# Mutating an antibody Fv against CutA

The target is the divalent-cation tolerance protein CutA from Vampirovibrio.

Target sequence: MTLTENPDACIVLVTCGHLAEAEMIARSIVTEKLAACVNLIGEDSPIRSFYQWNGKLEESLEILLLIKTRLPLLEALQNRIRELHAYEVFEFMVLGIQAGSPDYLAWLTEGTMKA

Starting Fv, with heavy (HC) and light (LC) chains each numbered sequentially: VH: EVQLVESGGGLVQPGGSLRLSCAASGFTFSSYAMNWVRQAPGKGLEWVSYITKKGAITYYADSVKGRFTISRDNAKNSLYLQMNSLRAEDTAVYYCARGIDNPKKLDVFAHWGQGTLVTVSS VL: DIQLTQSPSSLSASVGDRVTITCQASQDVKFFVNWYQQKPGKAPKLLIYDADNLQTGVPSRFSGSGSGTDFTFTISSLQPEDIATYYCQQGYLDLPPTFGGGTKVEIK

Backbone model:
Amino acid sequence: MTLTENPDACIVLVTCGHLAEAEMIARSIVTEKLAACVNLIGEDSPIRSFYQWNGKLEESLEILLLIKTRLPLLEALQNRIRELHAYEVFEFMVLGIQAGSPDYLAWLTEGTMKA
Amino acid sequence: EVQLVESGGGLVQPGGSLRLSCAASGFTFSSYAMNWVRQAPGKGLEWVSYITKKGAITYYADSVKGRFTISRDNAKNSLYLQMNSLRAEDTAVYYCARGIDNPKKLDVFAHWGQGTLVTVSS
Amino acid sequence: DIQLTQSPSSLSASVGDRVTITCQASQDVKFFVNWYQQKPGKAPKLLIYDADNLQTGVPSRFSGSGSGTDFTFTISSLQPEDIATYYCQQGYLDLPPTFGGGTKVEIK
Repeated sequence: MTLTENPDACIVLVTCGHLAEAEMIARSIVTEKLAACVNLIGEDSPIRSFYQWNGKLEESLEILLLIKTRLPLLEALQNRIRELHAYEVFEFMVLGIQAGSPDYLAWLTEGTMKA
Repeated sequence: EVQLVESGGGLVQPGGSLRLSCAASGFTFSSYAMNWVRQAPGKGLEWVSYITKKGAITYYADSVKGRFTISRDNAKNSLYLQMNSLRAEDTAVYYCARGIDNPKKLDVFAHWGQGTLVTVSS
Repeated sequence: DIQLTQSPSSLSASVGDRVTITCQASQDVKFFVNWYQQKPGKAPKLLIYDADNLQTGVPSRFSGSGSGTDFTFTISSLQPEDIATYYCQQGYLDLPPTFGGGTKVEIK
């Protein structure tokens, strides 16, 4: 196979209610090496979120952040996002990366190592 | 019940400074982002500034960027607006505002103070 | 920034009349338009959020509709206490949230 495993590699899903907030969170966590890369999804076509609130179906617009990082960083990452995020309770869902291209996974690891 | 009380308005000359305060009660202040919205006499509403619940991120209307600074002290349940280099067009009633309870509806302003008047005049 | 245009800028109507105010956005804001009532010397009061959701405690004579760029606010039977200026406001995704110019409603 041309794919390899990195058991620490993961993607974290986070949603934000403002594009400006999503951009600031992305810049901060990459700059601080808490993530190697962040994709912003919904800048031109925002995500429509449907949910129950006080027994009522509600709809909101959000931006989705796909955060590429490593499992050992998750506590620090979550704490940092809690400081920045407008929501008191925000989405923070972790997906394991089962396998990936060797070059990309190496880059992910290097980008999240302290100097 | 949610209560927001602004103070610190007054008469100031162009180029001067004022600091507005907003005292919050009846809710967990540190759980909510806060806003300043202003209204020039006889005119409509204009959003001015926004600060996240822990104060880590701030945003400003283009008309006030570089001159106004929003801040908060969560231990004192207080929101602030430092206004520098004031201009005649900054003359307005300034309201602090909090969003609706729903955490995913940041820009639905359900709670307002009664406002404080800032007059910038020679 | 997203511009909101309210029409009319003012109106006079009799008690019991149906009053209609429109708000037009400069771009598609989906359903994310809110309506506020402001009585003279008072702070704005939220009446309707997300185009058609009545805020708790607001009388049922107030209603809203619309999506995209065109929104309507209606008072089905005008009451003396409804003398106020009404504002639409968009909260579509990014900052800044913006307000319409207001519609002053008076009793004949």

All structures and outcomes here are computed predictions, and none has been tested by experiment.

## 1. HC D107R

The HC D107R mutant is predicted to perform worse than the starting design, which remains the current lead. In CDR-H3, the aspartate lies against target H18 and hydrogen bonds to it. The arginine mutant cannot be placed reliably, but a long cation is probably a poor substitute for a short acceptor beside an imidazole.

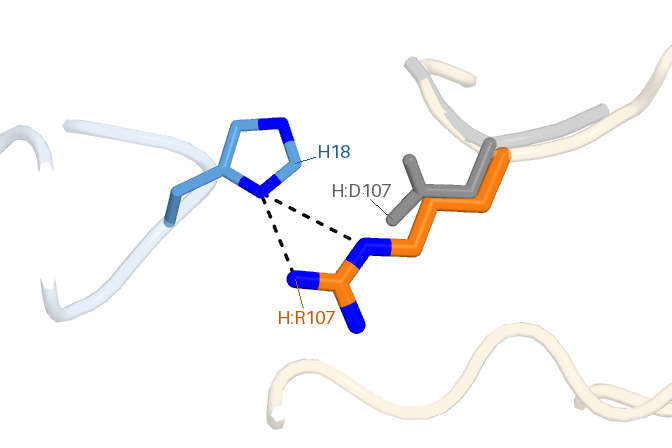
HC D107R beside target H18, with the old side chain in gray, the new one in orange and the target in blue. Dashes in these pictures mark polar contacts in a single prediction; the description keeps to bonds found in a majority of the models.

## 2. LC N53D

With LC N53D in place, predicted binding is about the same, and the mutation is not kept. This CDR-L2 residue exchanges a hydrogen bond to target K56 for a salt bridge. However, the new charge sits near target E58, and framework residue LC Y49 loses its hydrogen bond to that glutamate. The gain and the costs may cancel.

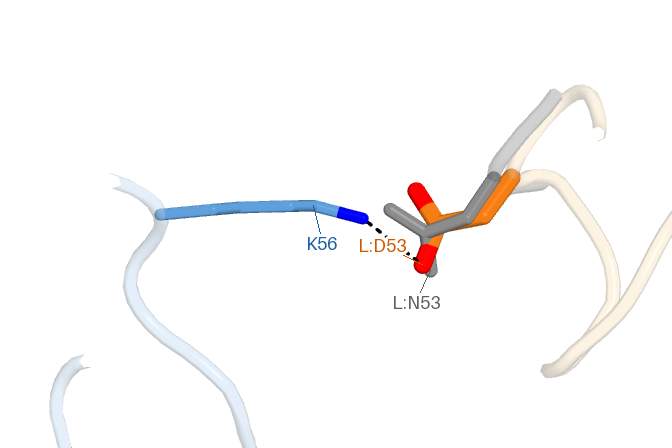
LC N53D with target K56.

## 3. HC Y50K and HC K53Y

Together, HC Y50K and HC K53Y make the modelled Fv bind worse, and both are dropped. In CDR-H2 of the current lead, HC Y50 rests on target H18, while HC K53 hydrogen bonds to the target backbone at R82, H85 and Y87. The mutant has no dependable pose, and either mutation could be responsible.

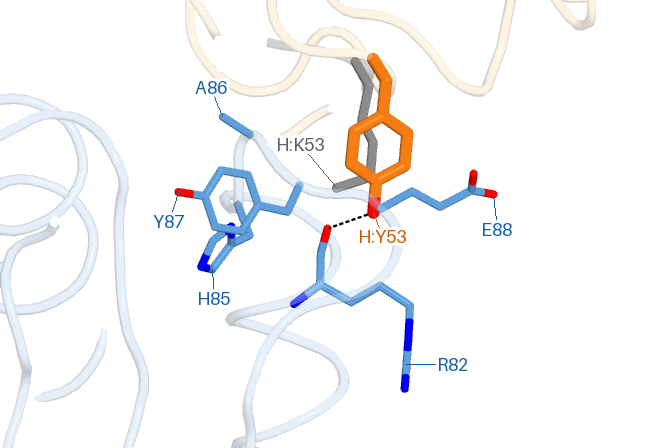
HC K53Y with target R82 and H85 through E88.

## 4. LC D50I

Against the current lead, LC D50I loses on predicted affinity and is set aside. The CDR-L2 aspartate lies close to target E58, so a neutral replacement might be expected to relieve repulsion. Instead the binding geometry becomes uncertain, and the contacts do not explain the loss.

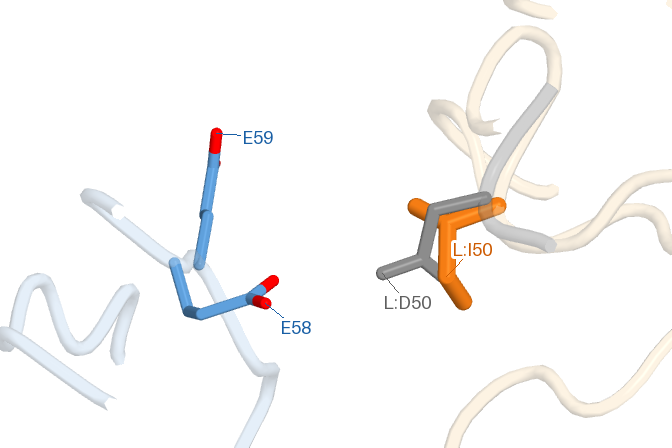
LC D50I with target E58 and E59.

## 5. LC D50K

The LC D50K mutant performs worse than the current lead in the prediction, so aspartate stays. Lysine could in principle pair with target E58, but no trustworthy pose emerges. Since neither removing nor reversing the charge helps, the aspartate may serve another purpose, perhaps supporting neighbouring binder loops.

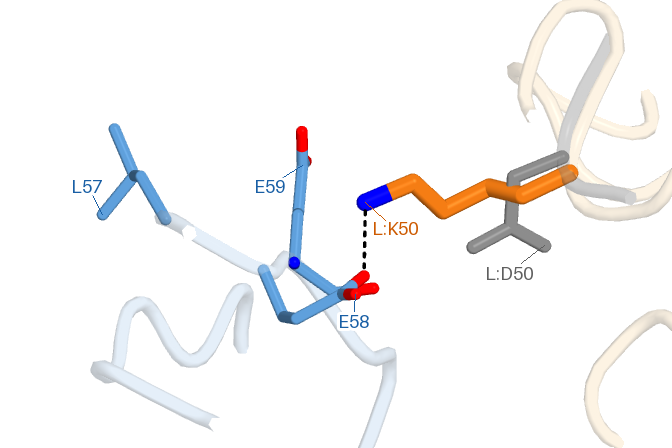
LC D50K with target L57, E58 and E59.

## 6. HC A33N

With HC A33N in place, the modelled Fv plausibly binds better and becomes the current lead. The CDR-H1 alanine has no consistent contact with the target, whereas asparagine reaches target A86 and hydrogen bonds to its backbone. This new polar anchor appears to outweigh the loss of the bond between HC K53 and the backbone of target R82.

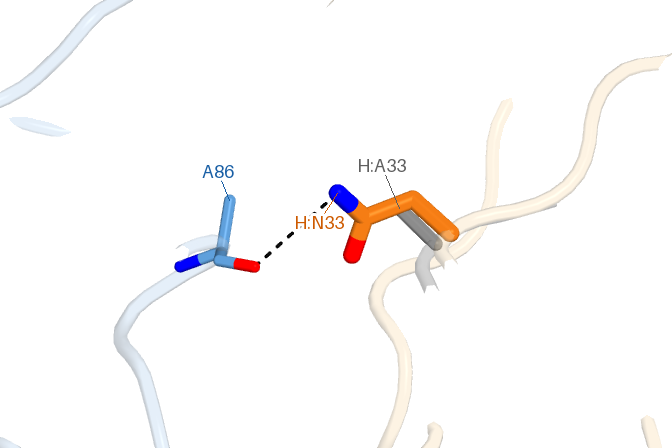
HC A33N with target A86.

## 7. HC L106W and LC F32M

Combining HC L106W and LC F32M makes little difference to predicted binding, and neither is retained. The CDR-H3 leucine touches target G17, H18, A86 and Y87. Tryptophan keeps only the G17 and H18 side, adding a hydrogen bond to the G17 backbone. In CDR-L1, methionine holds target L61 but gives up S60, which LC F31 picks up.

Nearby, HC K53 replaces HC N33 in bonding to the backbone of target A86, HC Y59 replaces HC Y50 against target H18, and HC A56 leaves target L84. The interface seems to rearrange without net benefit.

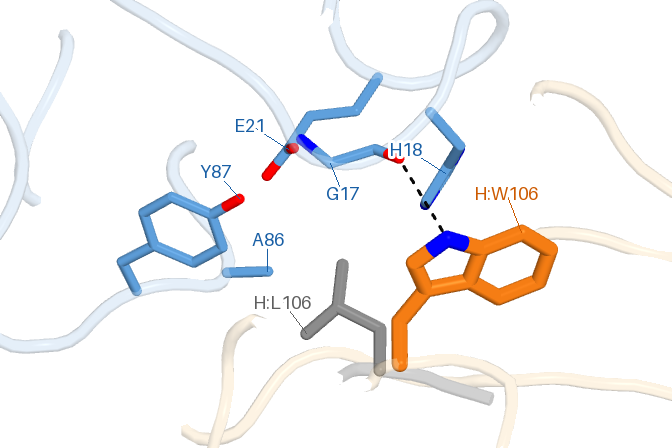
HC L106W with target G17, H18, E21, A86 and Y87.

## 8. HC L106H

HC L106H loses to the current lead on computed affinity and is discarded. Leucine spans the target loops carrying H18 and Y87, while the histidine mutant has no well-defined placement. Given the tolerance of tryptophan in mutant 7, this site may care more about hydrophobic surface than exact shape.

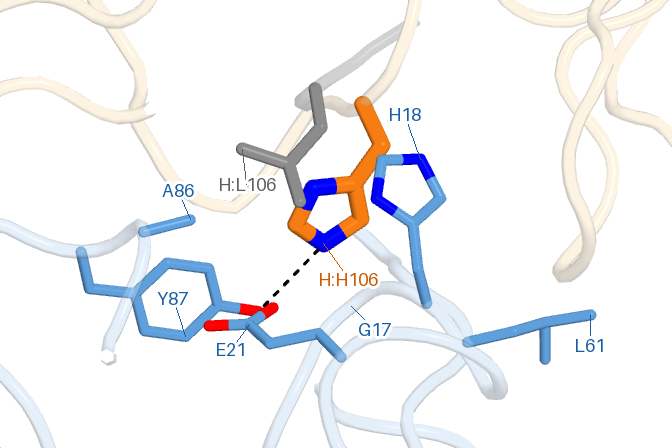
HC L106H with target G17, H18, E21, L61, A86 and Y87.

## 9. LC L95T

The LC L95T mutant is predicted to perform far worse than the current lead, which stands. The CDR-L3 leucine presses against target H18, as do HC Y50, HC L106 and HC D107. The shorter, more polar threonine may leave that histidine poorly enclosed, although the mutant structure is too uncertain to confirm this.

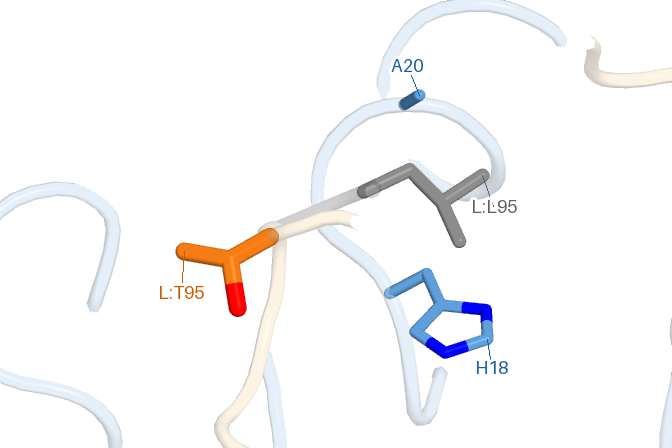
LC L95T with target H18 and A20.

## 10. HC Y50F and LC D94L

With HC Y50F and LC D94L in place, the Fv is expected to bind far worse, and both are rejected. In the current lead, HC Y50 meets target H18, and LC D94 of CDR-L3 lies against target L19. Both mutations remove polar groups, but without a reliable pose or the single mutants, the loss cannot be assigned to either.

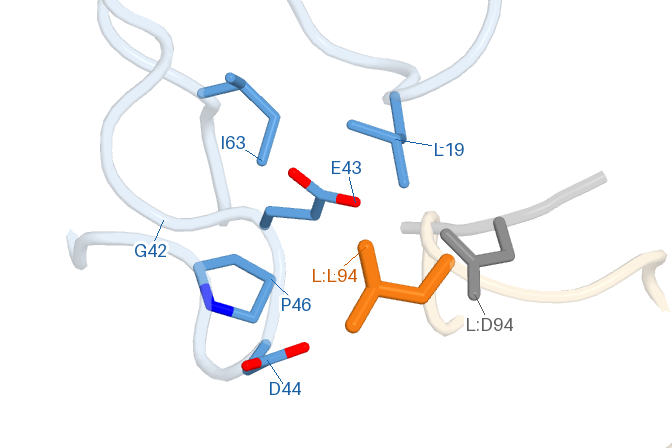
LC D94L with target L19, G42, E43, D44, P46 and I63.

## 11. LC F31I

LC F31I makes the Fv bind better in the prediction, and it joins HC N33 in the current lead. Both the old and new CDR-L1 side chains touch target E59, and neighbouring LC F32 now does too. The smaller residue may let the loop settle closer, though so modest a change in contacts explains little.

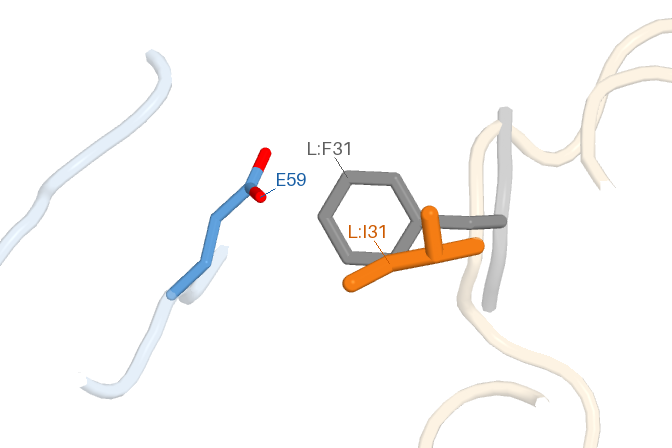
LC F31I with target E59.

## 12. LC D50Y and LC L95T

The mutant carrying LC D50Y and LC L95T loses heavily on predicted affinity and is not kept. It replaces the aspartate near target E58 and the leucine on target H18, and its own contacts are unresolved. LC L95T alone causes a large loss in mutant 9, so this result says little about the tyrosine.

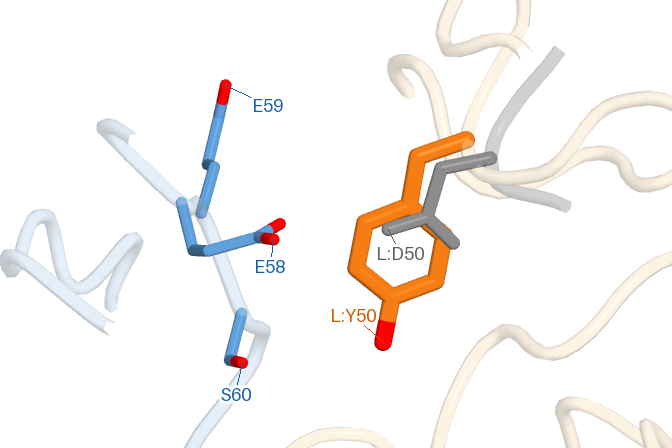
LC D50Y with target E58, E59 and S60.

## 13. HC K53R

The HC K53R mutant is predicted to perform far better than the current lead and replaces it. Lysine hydrogen bonds to the backbone of target H85 and Y87 and lies against E88. Arginine keeps these contacts while restoring the backbone bond to target R82 and the packing against Y87 seen in the starting design. Its broad guanidinium group can donate hydrogen bonds in several directions, which probably suits the carbonyls exposed where this target helix ends.

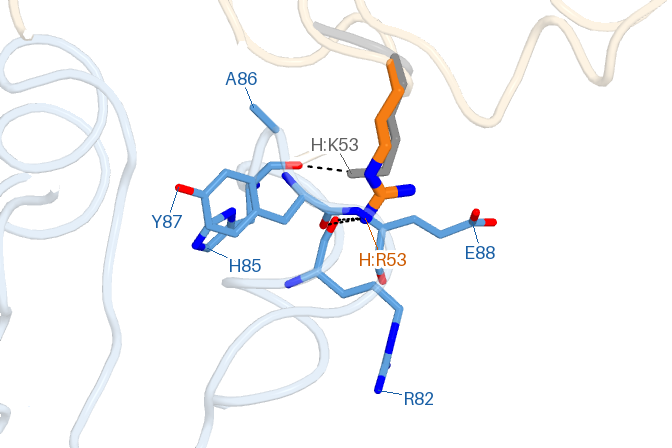
HC K53R with target R82 and H85 through E88.

## 14. LC F32Y

With LC F32Y in place, the modelled Fv plausibly binds about as well as before, so the current lead is unchanged. The ring stays against target S60 and L61, while its packing against E59 gives way to a hydrogen bond. HC K105 also gains a salt bridge to target E58 and a hydrogen bond to S60. These polar contacts may only repay the cost of displacing water.

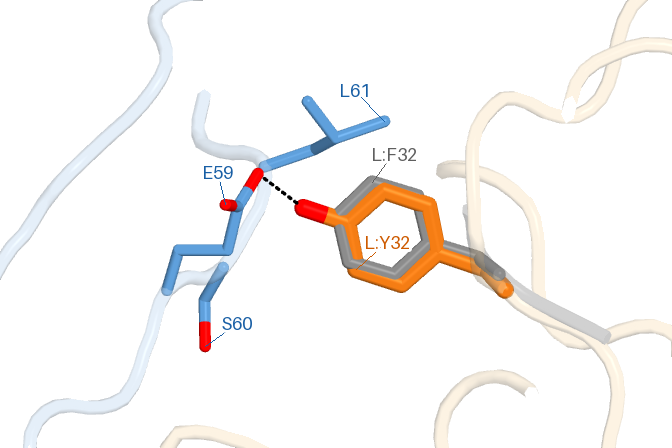
LC F32Y with target E59, S60 and L61.

## 15. HC R53F

HC R53F makes predicted binding worse, and arginine is retained. Phenylalanine lies against target A86, Y87 and E88, and HC T52 gains contact with A86, but the ring cannot hydrogen bond to the target backbone. Packing alone apparently does not replace those bonds.

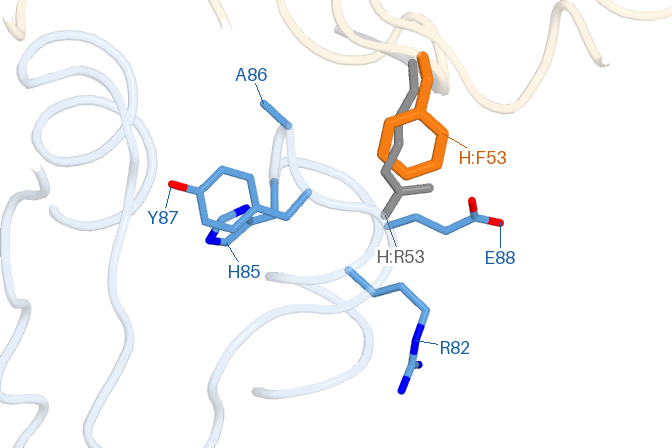
HC R53F with target R82 and H85 through E88.

## 16. LC L93Y

LC L93Y ties with the current lead on computed affinity and is not adopted. At this CDR-L3 position, tyrosine keeps leucine's contacts with target P46, L61 and I63, loses E62, and reaches L19 and E43, hydrogen bonding to the latter's backbone. Meanwhile LC D94 loses its bond to the backbone of target A20, which may offset the added reach.

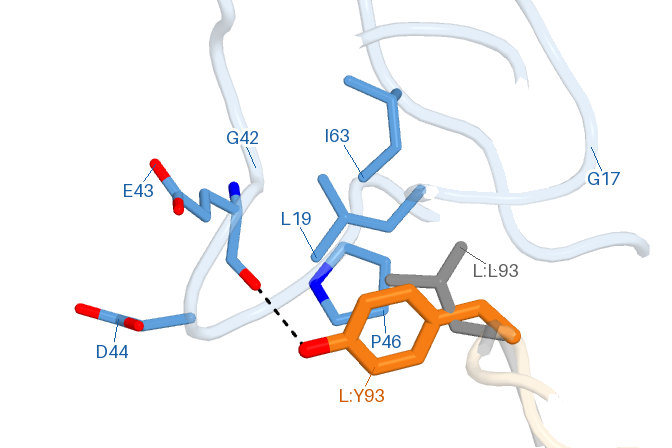
LC L93Y with target G17, L19, G42, E43, D44, P46 and I63.

## 17. HC N102I and LC F32Y

The mutant with HC N102I and LC F32Y is predicted to perform better than the current lead, and both mutations are kept. In CDR-H3, asparagine hydrogen bonds to target Y51 and touches Y51 and W53, whereas isoleucine lies against W53 and E58. The backbones of HC D101 and HC P103 now hydrogen bond to target W53 and Y51, respectively, and HC R53 gains a salt bridge to target E88. LC Y32 again bonds to target E59.

Because LC F32Y alone is neutral on the same background, the gain points to HC N102I, either by itself or in concert with the tyrosine. Isoleucine may seat the loop so that its backbone can engage the target's aromatic side chains.

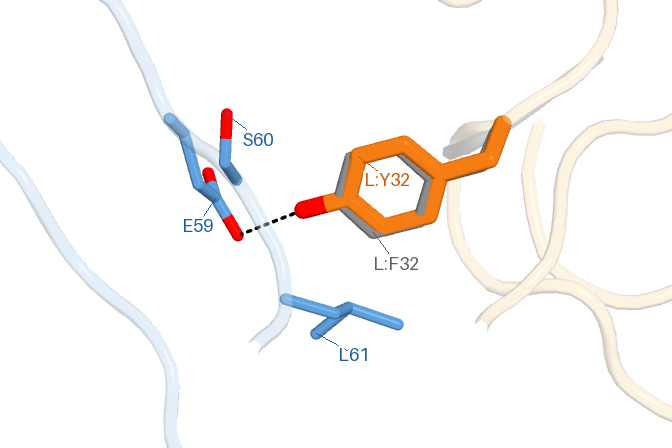
LC F32Y in the double mutant, with target E59, S60 and L61.

## The resulting design

The best design overall is mutant 17, which carries HC A33N, HC K53R, HC N102I, LC F31I and LC F32Y. It is predicted to bind far better than the starting Fv, and its interface is modelled with confidence.

Final sequence: VH: EVQLVESGGGLVQPGGSLRLSCAASGFTFSSYNMNWVRQAPGKGLEWVSYITRKGAITYYADSVKGRFTISRDNAKNSLYLQMNSLRAEDTAVYYCARGIDIPKKLDVFAHWGQGTLVTVSS VL: DIQLTQSPSSLSASVGDRVTITCQASQDVKIYVNWYQQKPGKAPKLLIYDADNLQTGVPSRFSGSGSGTDFTFTISSLQPEDIATYYCQQGYLDLPPTFGGGTKVEIK

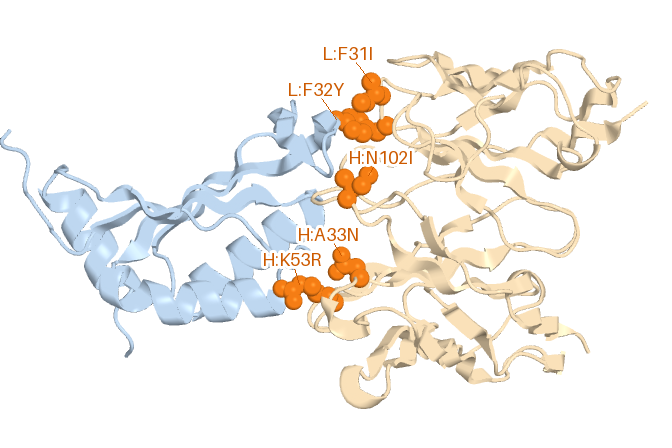
The whole final complex, with CutA in pale blue, the Fv in pale orange and the side chains that differ from the start as orange spheres.

## What CutA asks of a binder

Along target R82 to E88, the predictions favor side chains that hydrogen bond to the backbone: arginine at HC 53 and asparagine at HC 33. Around target H18, they favor keeping the enclosure formed by HC Y50, HC L106, HC D107 and LC L95, which combines hydrophobic surface with a short acidic partner.

On the target strands, they favor isoleucine at LC 31 near E59, and isoleucine at HC 102 against W53, the latter tested only alongside LC Y32. LC 32 accepts phenylalanine or tyrosine, and LC 93 leucine or tyrosine, so an added hydrogen bond does not by itself promise higher predicted affinity.

The predictions argue most strongly against threonine at LC 95 and the pairing of HC Y50F with LC D94L. They also disfavor phenylalanine at HC 53, histidine at HC 106 and arginine at HC 107. At LC 50 they prefer aspartate to isoleucine or lysine, despite its apparent repulsion from target E58.